# Shaping a minibinder for a Pedobacter Zn-ribbon protein

Our target was the DUF2116 family Zn-ribbon domain-containing protein from Pedobacter.

Target sequence: MSQINPENQKKCTFCSKILHGRSDQRFCNDTCRNTYNRHKRTAEKIKEHVNTPEIFRIIKKNYEILKKGRERPLDDNETIFTNTIDIMAQGFNPKFFTSITKDKSGMQWYCVFEMGFSIGDEYIYIKDFPEQGEV

Starting minibinder: SEEERRRLMREFLKRYEIRVRPDDNGDWYFSFYNPDGSLAFEVKVEGEPKNIPEALQPFKEKLFALLQ

Predicted starting complex, target first:
Amino acid sequence: MSQINPENQKKCTFCSKILHGRSDQRFCNDTCRNTYNRHKRTAEKIKEHVNTPEIFRIIKKNYEILKKGRERPLDDNETIFTNTIDIMAQGFNPKFFTSITKDKSGMQWYCVFEMGFSIGDEYIYIKDFPEQGEV
Amino acid sequence: SEEERRRLMREFLKRYEIRVRPDDNGDWYFSFYNPDGSLAFEVKVEGEPKNIPEALQPFKEKLFALLQ
Repeated sequence: MSQINPENQKKCTFCSKILHGRSDQRFCNDTCRNTYNRHKRTAEKIKEHVNTPEIFRIIKKNYEILKKGRERPLDDNETIFTNTIDIMAQGFNPKFFTSITKDKSGMQWYCVFEMGFSIGDEYIYIKDFPEQGEV
Repeated sequence: SEEERRRLMREFLKRYEIRVRPDDNGDWYFSFYNPDGSLAFEVKVEGEPKNIPEALQPFKEKLFALLQ
């Protein structure tokens, strides 16, 4: 008979020993389960800087603030301006963005995906850059 | 005055969404939108504005009347 295990045979997710219990069992015992979960958590921590989840949240919040539920989308040639203090009060954090571009006049814009901003002391300008949101 | 101009613009930004766009002739339009997305009114400014709030100064009396 072949030494190849049948593909339907259940094995412990950690140690690969054959399981003889319930159909939904994935581990031999609590030790295998806990060791697997610890290794999984450790690998995730090693691959990711501790602040990465928070930075994604900040970028998403920035995008939502710039996008703000407008009844009419921005056209390519339209610019909105508004009070800087009001944007900052919503929690906008201009340190975090996804790209930088220049408009036709050579003015530099910071972009959170397609939403460009140019922030000053009194006013923030918001403009749409569709190409900056493309993958 | 500069302080009065800033106060006026803050009031407009509370009531309207102001969008600025050029036309094909190099002039600029300031479009004031109601919260429901409808156009309330529009102001045409000749040439590219150096300072958007100051570009609206010649229309101050009309803009102030709209806030009442």

Every structure and every verdict on binding here was a prediction from a model, not a measurement.

## The first helix and the pairing strand

We began with two binder swaps, Leu13 to Ser in the first helix and Leu63 to Ile in the second. With both in place, predicted binding was stronger than for the starting design. Leu13 had rested against the target's Phe81, Thr82, Asn83 and Tyr123, whereas the small, polar serine hydrogen-bonded to Asn83. Position 63 had no lasting target contact either way. This variant alone could not divide the credit, and both swaps passed into the parent, our best design so far.

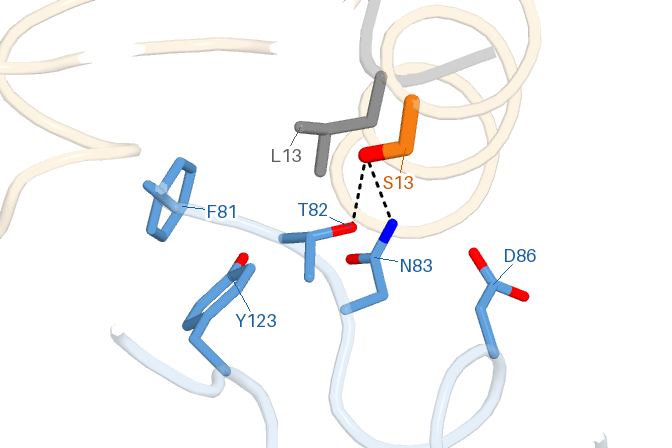
Leu13 to Ser, with the old side chain gray, the new one orange, and target residues including Phe81, Asn83 and Tyr123 blue. Here and below, any dashes link polar atoms that lie close in one sampled model; the text counts only contacts that most of the models share.

Next came Met9 to Gln, also in the first helix, and predicted affinity was badly compromised. The methionine had lain against the target's Phe81 while its backbone hydrogen-bonded to Asn83. The variant could not be placed reliably, so we could only infer that a polar amide suited this aromatic surface poorly.

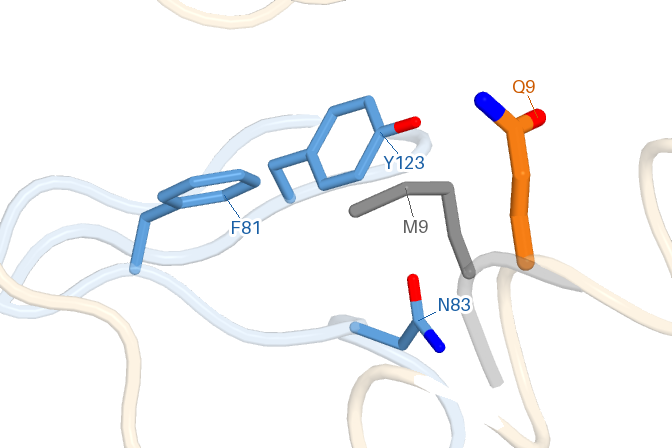
Met9 to Gln near the target's Phe81, Asn83 and Tyr123.

Once we changed Arg21 to Gln, in the binder's first strand, the modelled interaction was severely undermined. Arginine had leaned on the target's Asn77 and Glu78, and with glutamine no dependable complex emerged. Losing a positive charge near that glutamate may have mattered, although no salt bridge had been modelled between them.

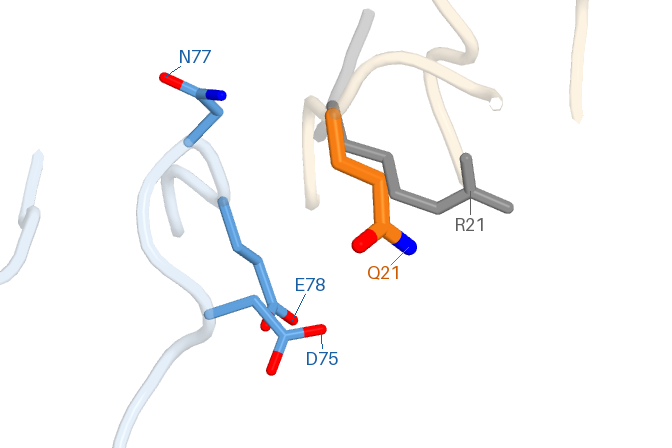
Arg21 to Gln beside the target's Asp75, Asn77 and Glu78.

Back in the first helix, Met9 to Thr made the binder far worse at holding the target, according to the prediction. The binding arrangement became uncertain. Short and branched, threonine probably could not reproduce methionine's flexible, nonpolar reach to the target's Phe81.

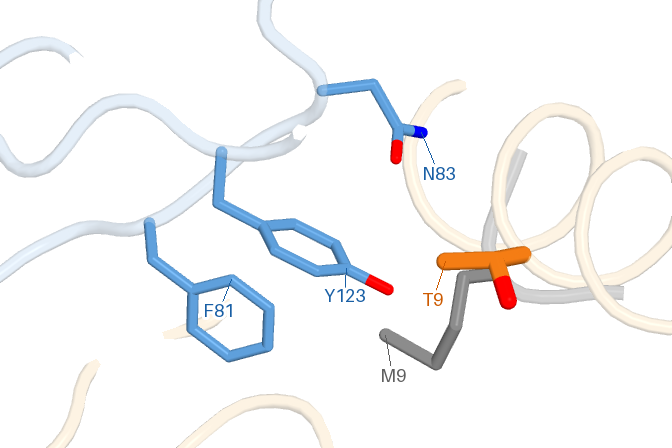
Met9 to Thr with the target's Phe81, Asn83 and Tyr123.

Ile18 to Leu, in the first strand, was predicted to reduce affinity sharply compared with the parent. Ile18 had both touched the target's Phe81 and shared a backbone hydrogen bond with it. The leucine variant gave no trustworthy structure of the complex. Isoleucine branches close to the backbone and favors strands, so even this modest swap may have disturbed the pairing with the target's strand.

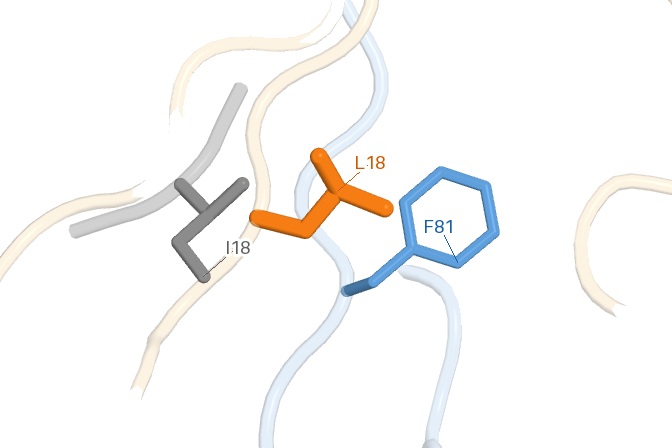
Ile18 to Leu next to the target's Phe81.

The next variant combined Arg5 to Gln, in the first helix, with Arg19 to Tyr, in the first strand. With these in place, computed binding was much weaker than the parent's. Arg5 had formed a salt bridge with the target's Glu122 and a hydrogen bond with Tyr123. Arg19, despite the like charges of target Arg70 and Arg72, had paired with Glu78, hydrogen-bonded to the backbone of Arg72 and Pro73, and lain along Arg72 and Leu74. The model settled on no convincing arrangement, and either loss could have been responsible.

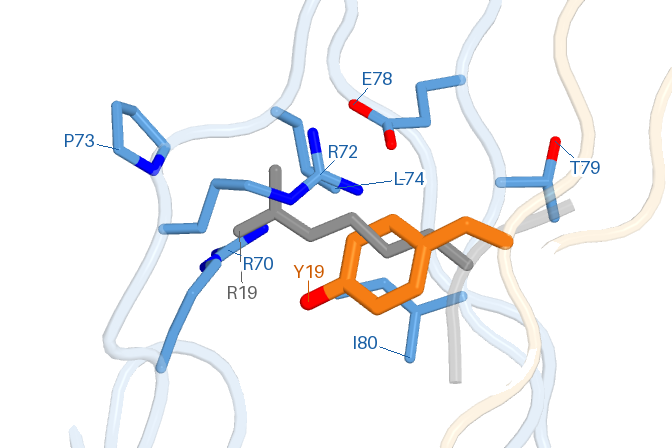
Arg19 to Tyr among target residues including Arg70, Arg72, Leu74 and Glu78.

## The first helix and the second strand

For Ser13 to His, in the first helix, together with Tyr33 to Gly, in the second strand, predicted affinity was compromised. Histidine touched the target's Phe81, Thr82 and Asn83 but lacked serine's hydrogen bond. Glycine gave up tyrosine's packing and hydrogen bond with target Arg72, and binder Glu17 stopped resting on target Arg70. We could not separate the two swaps' effects.

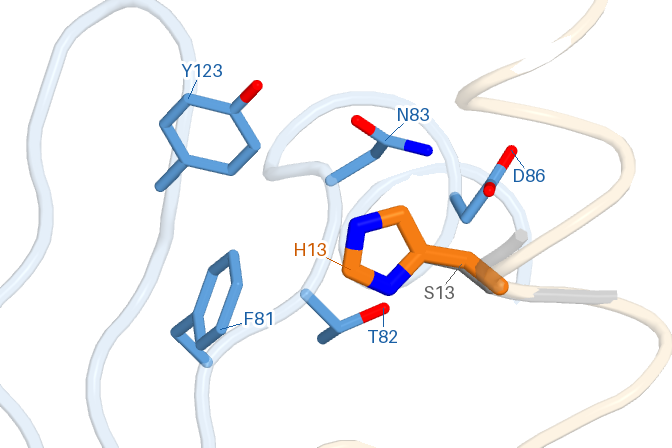
Ser13 to His near target residues including Phe81, Thr82 and Asn83.

Once we changed Arg10 to His, in the first helix, the predicted interaction was undermined. Arginine had lain against the target's Asp86; histidine hydrogen-bonded to Asn83 instead, and binder Glu2 came near the similarly charged target Glu122. A long, positive side chain plausibly suited the aspartate better.

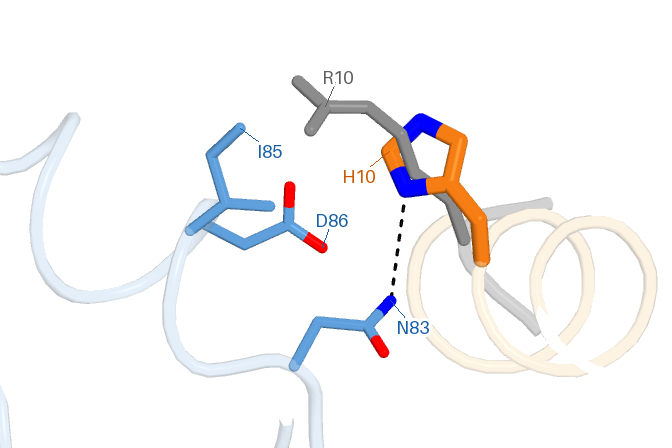
Arg10 to His with the target's Asn83, Ile85 and Asp86.

According to the prediction, Phe12 to Leu, in the same helix, made the binder better at holding the target. Neither residue touched the target consistently, so the contacts did not explain the gain. Leu12 was carried into the new parent.

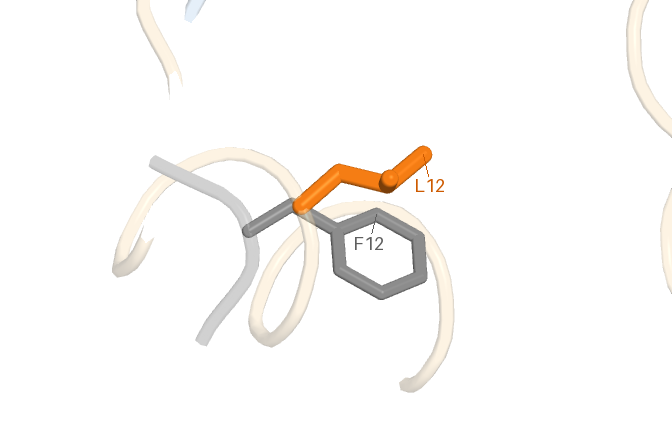
Phe12 to Leu, with no target residue near enough to draw.

On this background we revisited Met9 to Gln, which was predicted to reduce affinity greatly compared with the parent. Glutamine reached the target's Phe81 and Tyr123, just as methionine had, but binder Ser13 lost its hydrogen bond to target Asn83. Touching those rings was apparently not enough: every polar replacement tried here fared badly, suggesting that methionine's greasy character mattered.

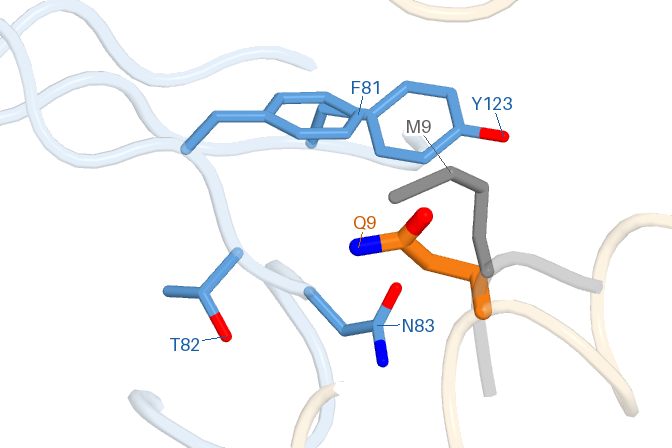
Met9 to Gln beside the target's Phe81, Thr82, Asn83 and Tyr123.

## Around the target's Asn77 loop

With Leu8 to Val in the first helix and Pro22 to Gln in the first strand, predicted binding was far weaker than the parent's. Neither residue at position 8 kept contact with the target. Pro22 had only grazed target Asn77, while glutamine hydrogen-bonded to it through its backbone. Elsewhere, binder Ile18 gained packing with target Phe81, and binder Glu17 lost its packing with target Arg70. None of this identified the costly swap.

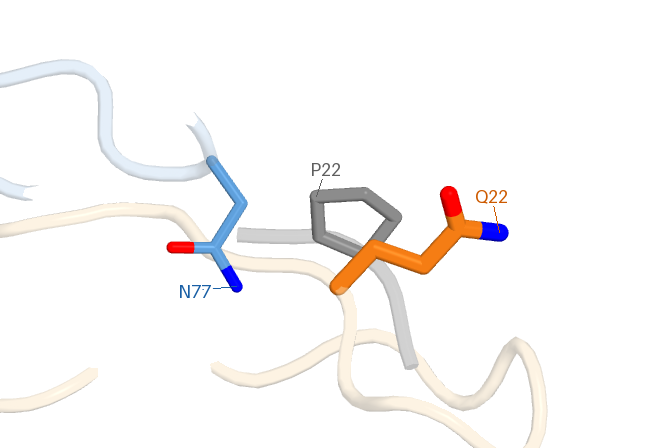
Pro22 to Gln, from the double swap, near the target's Asn77.

For Pro22 to Gln alone, predicted affinity was again severely compromised, this time without a reliable placement on the target. That swap was therefore enough to do the damage, leaving the effect of Val8 unknown. Since proline had made so little contact, its rigid ring may have served to shape the binder's backbone.

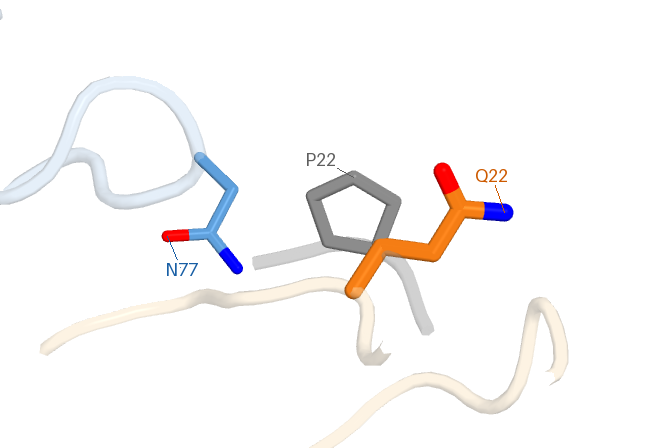
Pro22 to Gln on its own, near the target's Asn77.

## The helices and the target's aromatic patch

Once we changed Pro53 to Leu, in the second helix, the computed interaction was heavily undermined. Proline had touched the target's Phe81 and Tyr123, and leucine kept only Tyr123. Its branched bulk may have fitted this spot poorly.

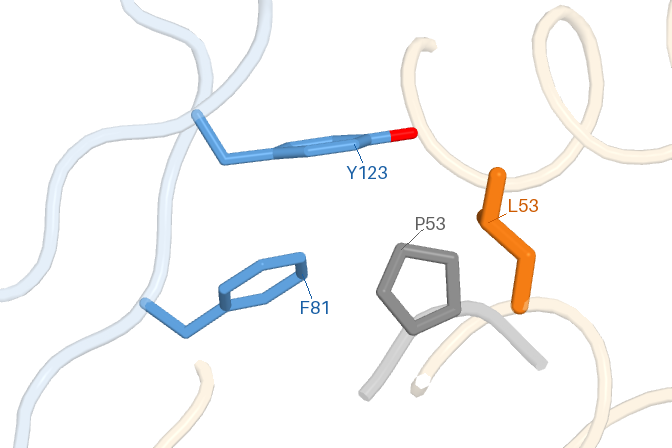
Pro53 to Leu with the target's Phe81 and Tyr123.

Ser13 to Leu restored a starting residue in the first helix and, by the prediction, made the binder far worse at holding the target. Leucine met the target's Phe81, Thr82 and Tyr123 but could not replace the hydrogen bond to Asn83. Binder Glu17 also lost its salt bridge and packing with target Arg70, although binder Arg19 escaped that residue's like charge. This reversal isolated position 13 and supported serine's part in the earlier gain.

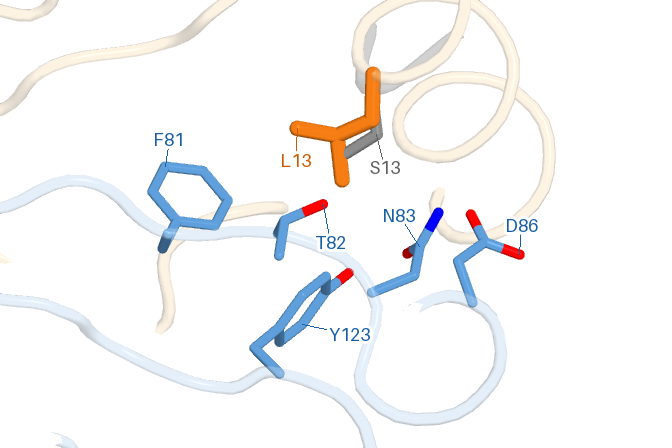
Ser13 to Leu among target residues including Phe81, Asn83 and Tyr123.

Pro53 to Glu, back in the second helix, was predicted to enhance affinity compared with the parent. Glutamate lay against the target's Tyr125 instead of Phe81 and Tyr123, so losing Phe81 could not alone explain leucine's result here. Binder Arg10 gained a salt bridge with target Asp86 and contact with Asn83, while binder Ile18 settled against target Phe81. In exchange, binder Ser13 lost its hydrogen bond, and binder Glu17 and Arg21 lost their packing with target Arg70 and Glu78, respectively. The benefit may have come from this wider resettling. Glu53 joined the parent.

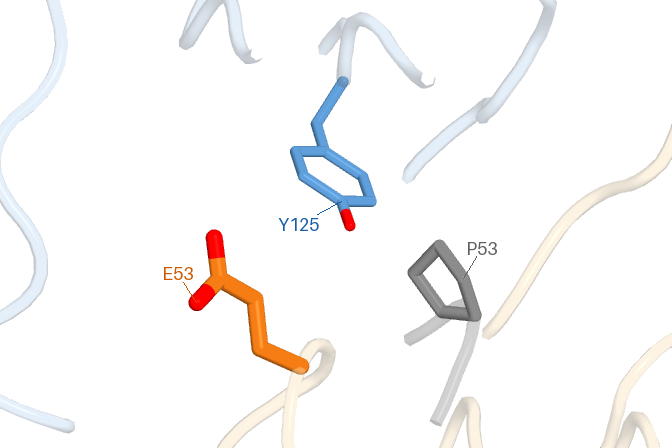
Pro53 to Glu beside the target's Tyr125, with the old binder overlaid on the new pose.

## Around the target's Arg72

With Tyr33 to Trp in the second strand, predicted binding was about the same as the parent's. Tryptophan still lay against the target's Arg72, without tyrosine's hydrogen bond. Binder Val20 traded target Phe81 for Thr79, binder Arg21 regained target Glu78, and binder Ile52 left target Met107. An aromatic face against the arginine may have been sufficient. The parent kept Tyr33.

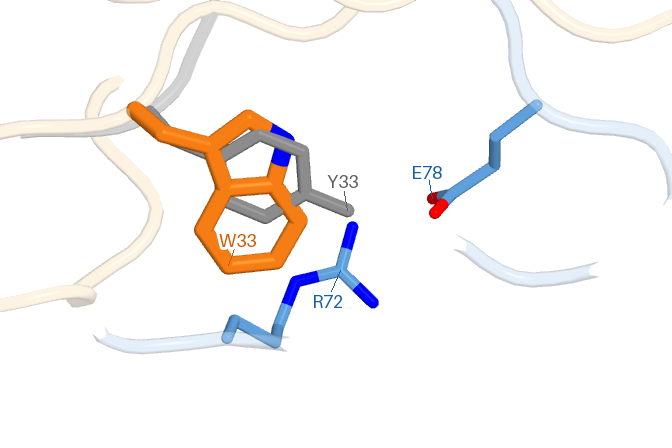
Tyr33 to Trp near the target's Arg72 and Glu78.

## The whole interface

The best design carried Phe12 to Leu, Leu13 to Ser, Pro53 to Glu and Leu63 to Ile, the last never tested alone. It was predicted to bind far better than the starting design, with a confidently modelled interface.

Final sequence: SEEERRRLMRELSKRYEIRVRPDDNGDWYFSFYNPDGSLAFEVKVEGEPKNIEEALQPFKEKIFALLQ

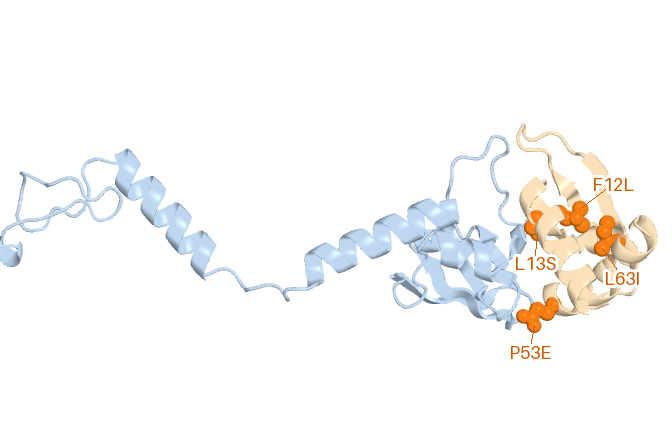
The whole final complex, with the target pale blue, the binder pale orange, and side chains that differ from the start as orange spheres.

So what did this target want? The predictions favored a binder strand pairing through Ile18 and Val20 with the backbone of target Phe81 and Thr79. They favored nonpolar cover for that phenylalanine from binder Met9, Ile18, Val20, Phe30, Leu56 and Phe59, with binder Ile52, Glu53 and Leu56 against target Tyr125.

Around this core, the favored design matched charges: binder Arg10 with target Asp86, Glu17 with target Arg70, Arg19 with target Glu78, and Lys60 with target Glu122. The predictions also favored a binder with a small serine at 13, leucine at 12, and an aromatic ring at 33 facing target Arg72. They argued against polar replacements for binder Met9, leucine at 13, 18 or 53, histidine at 10, and glutamine in place of Arg21 or Pro22.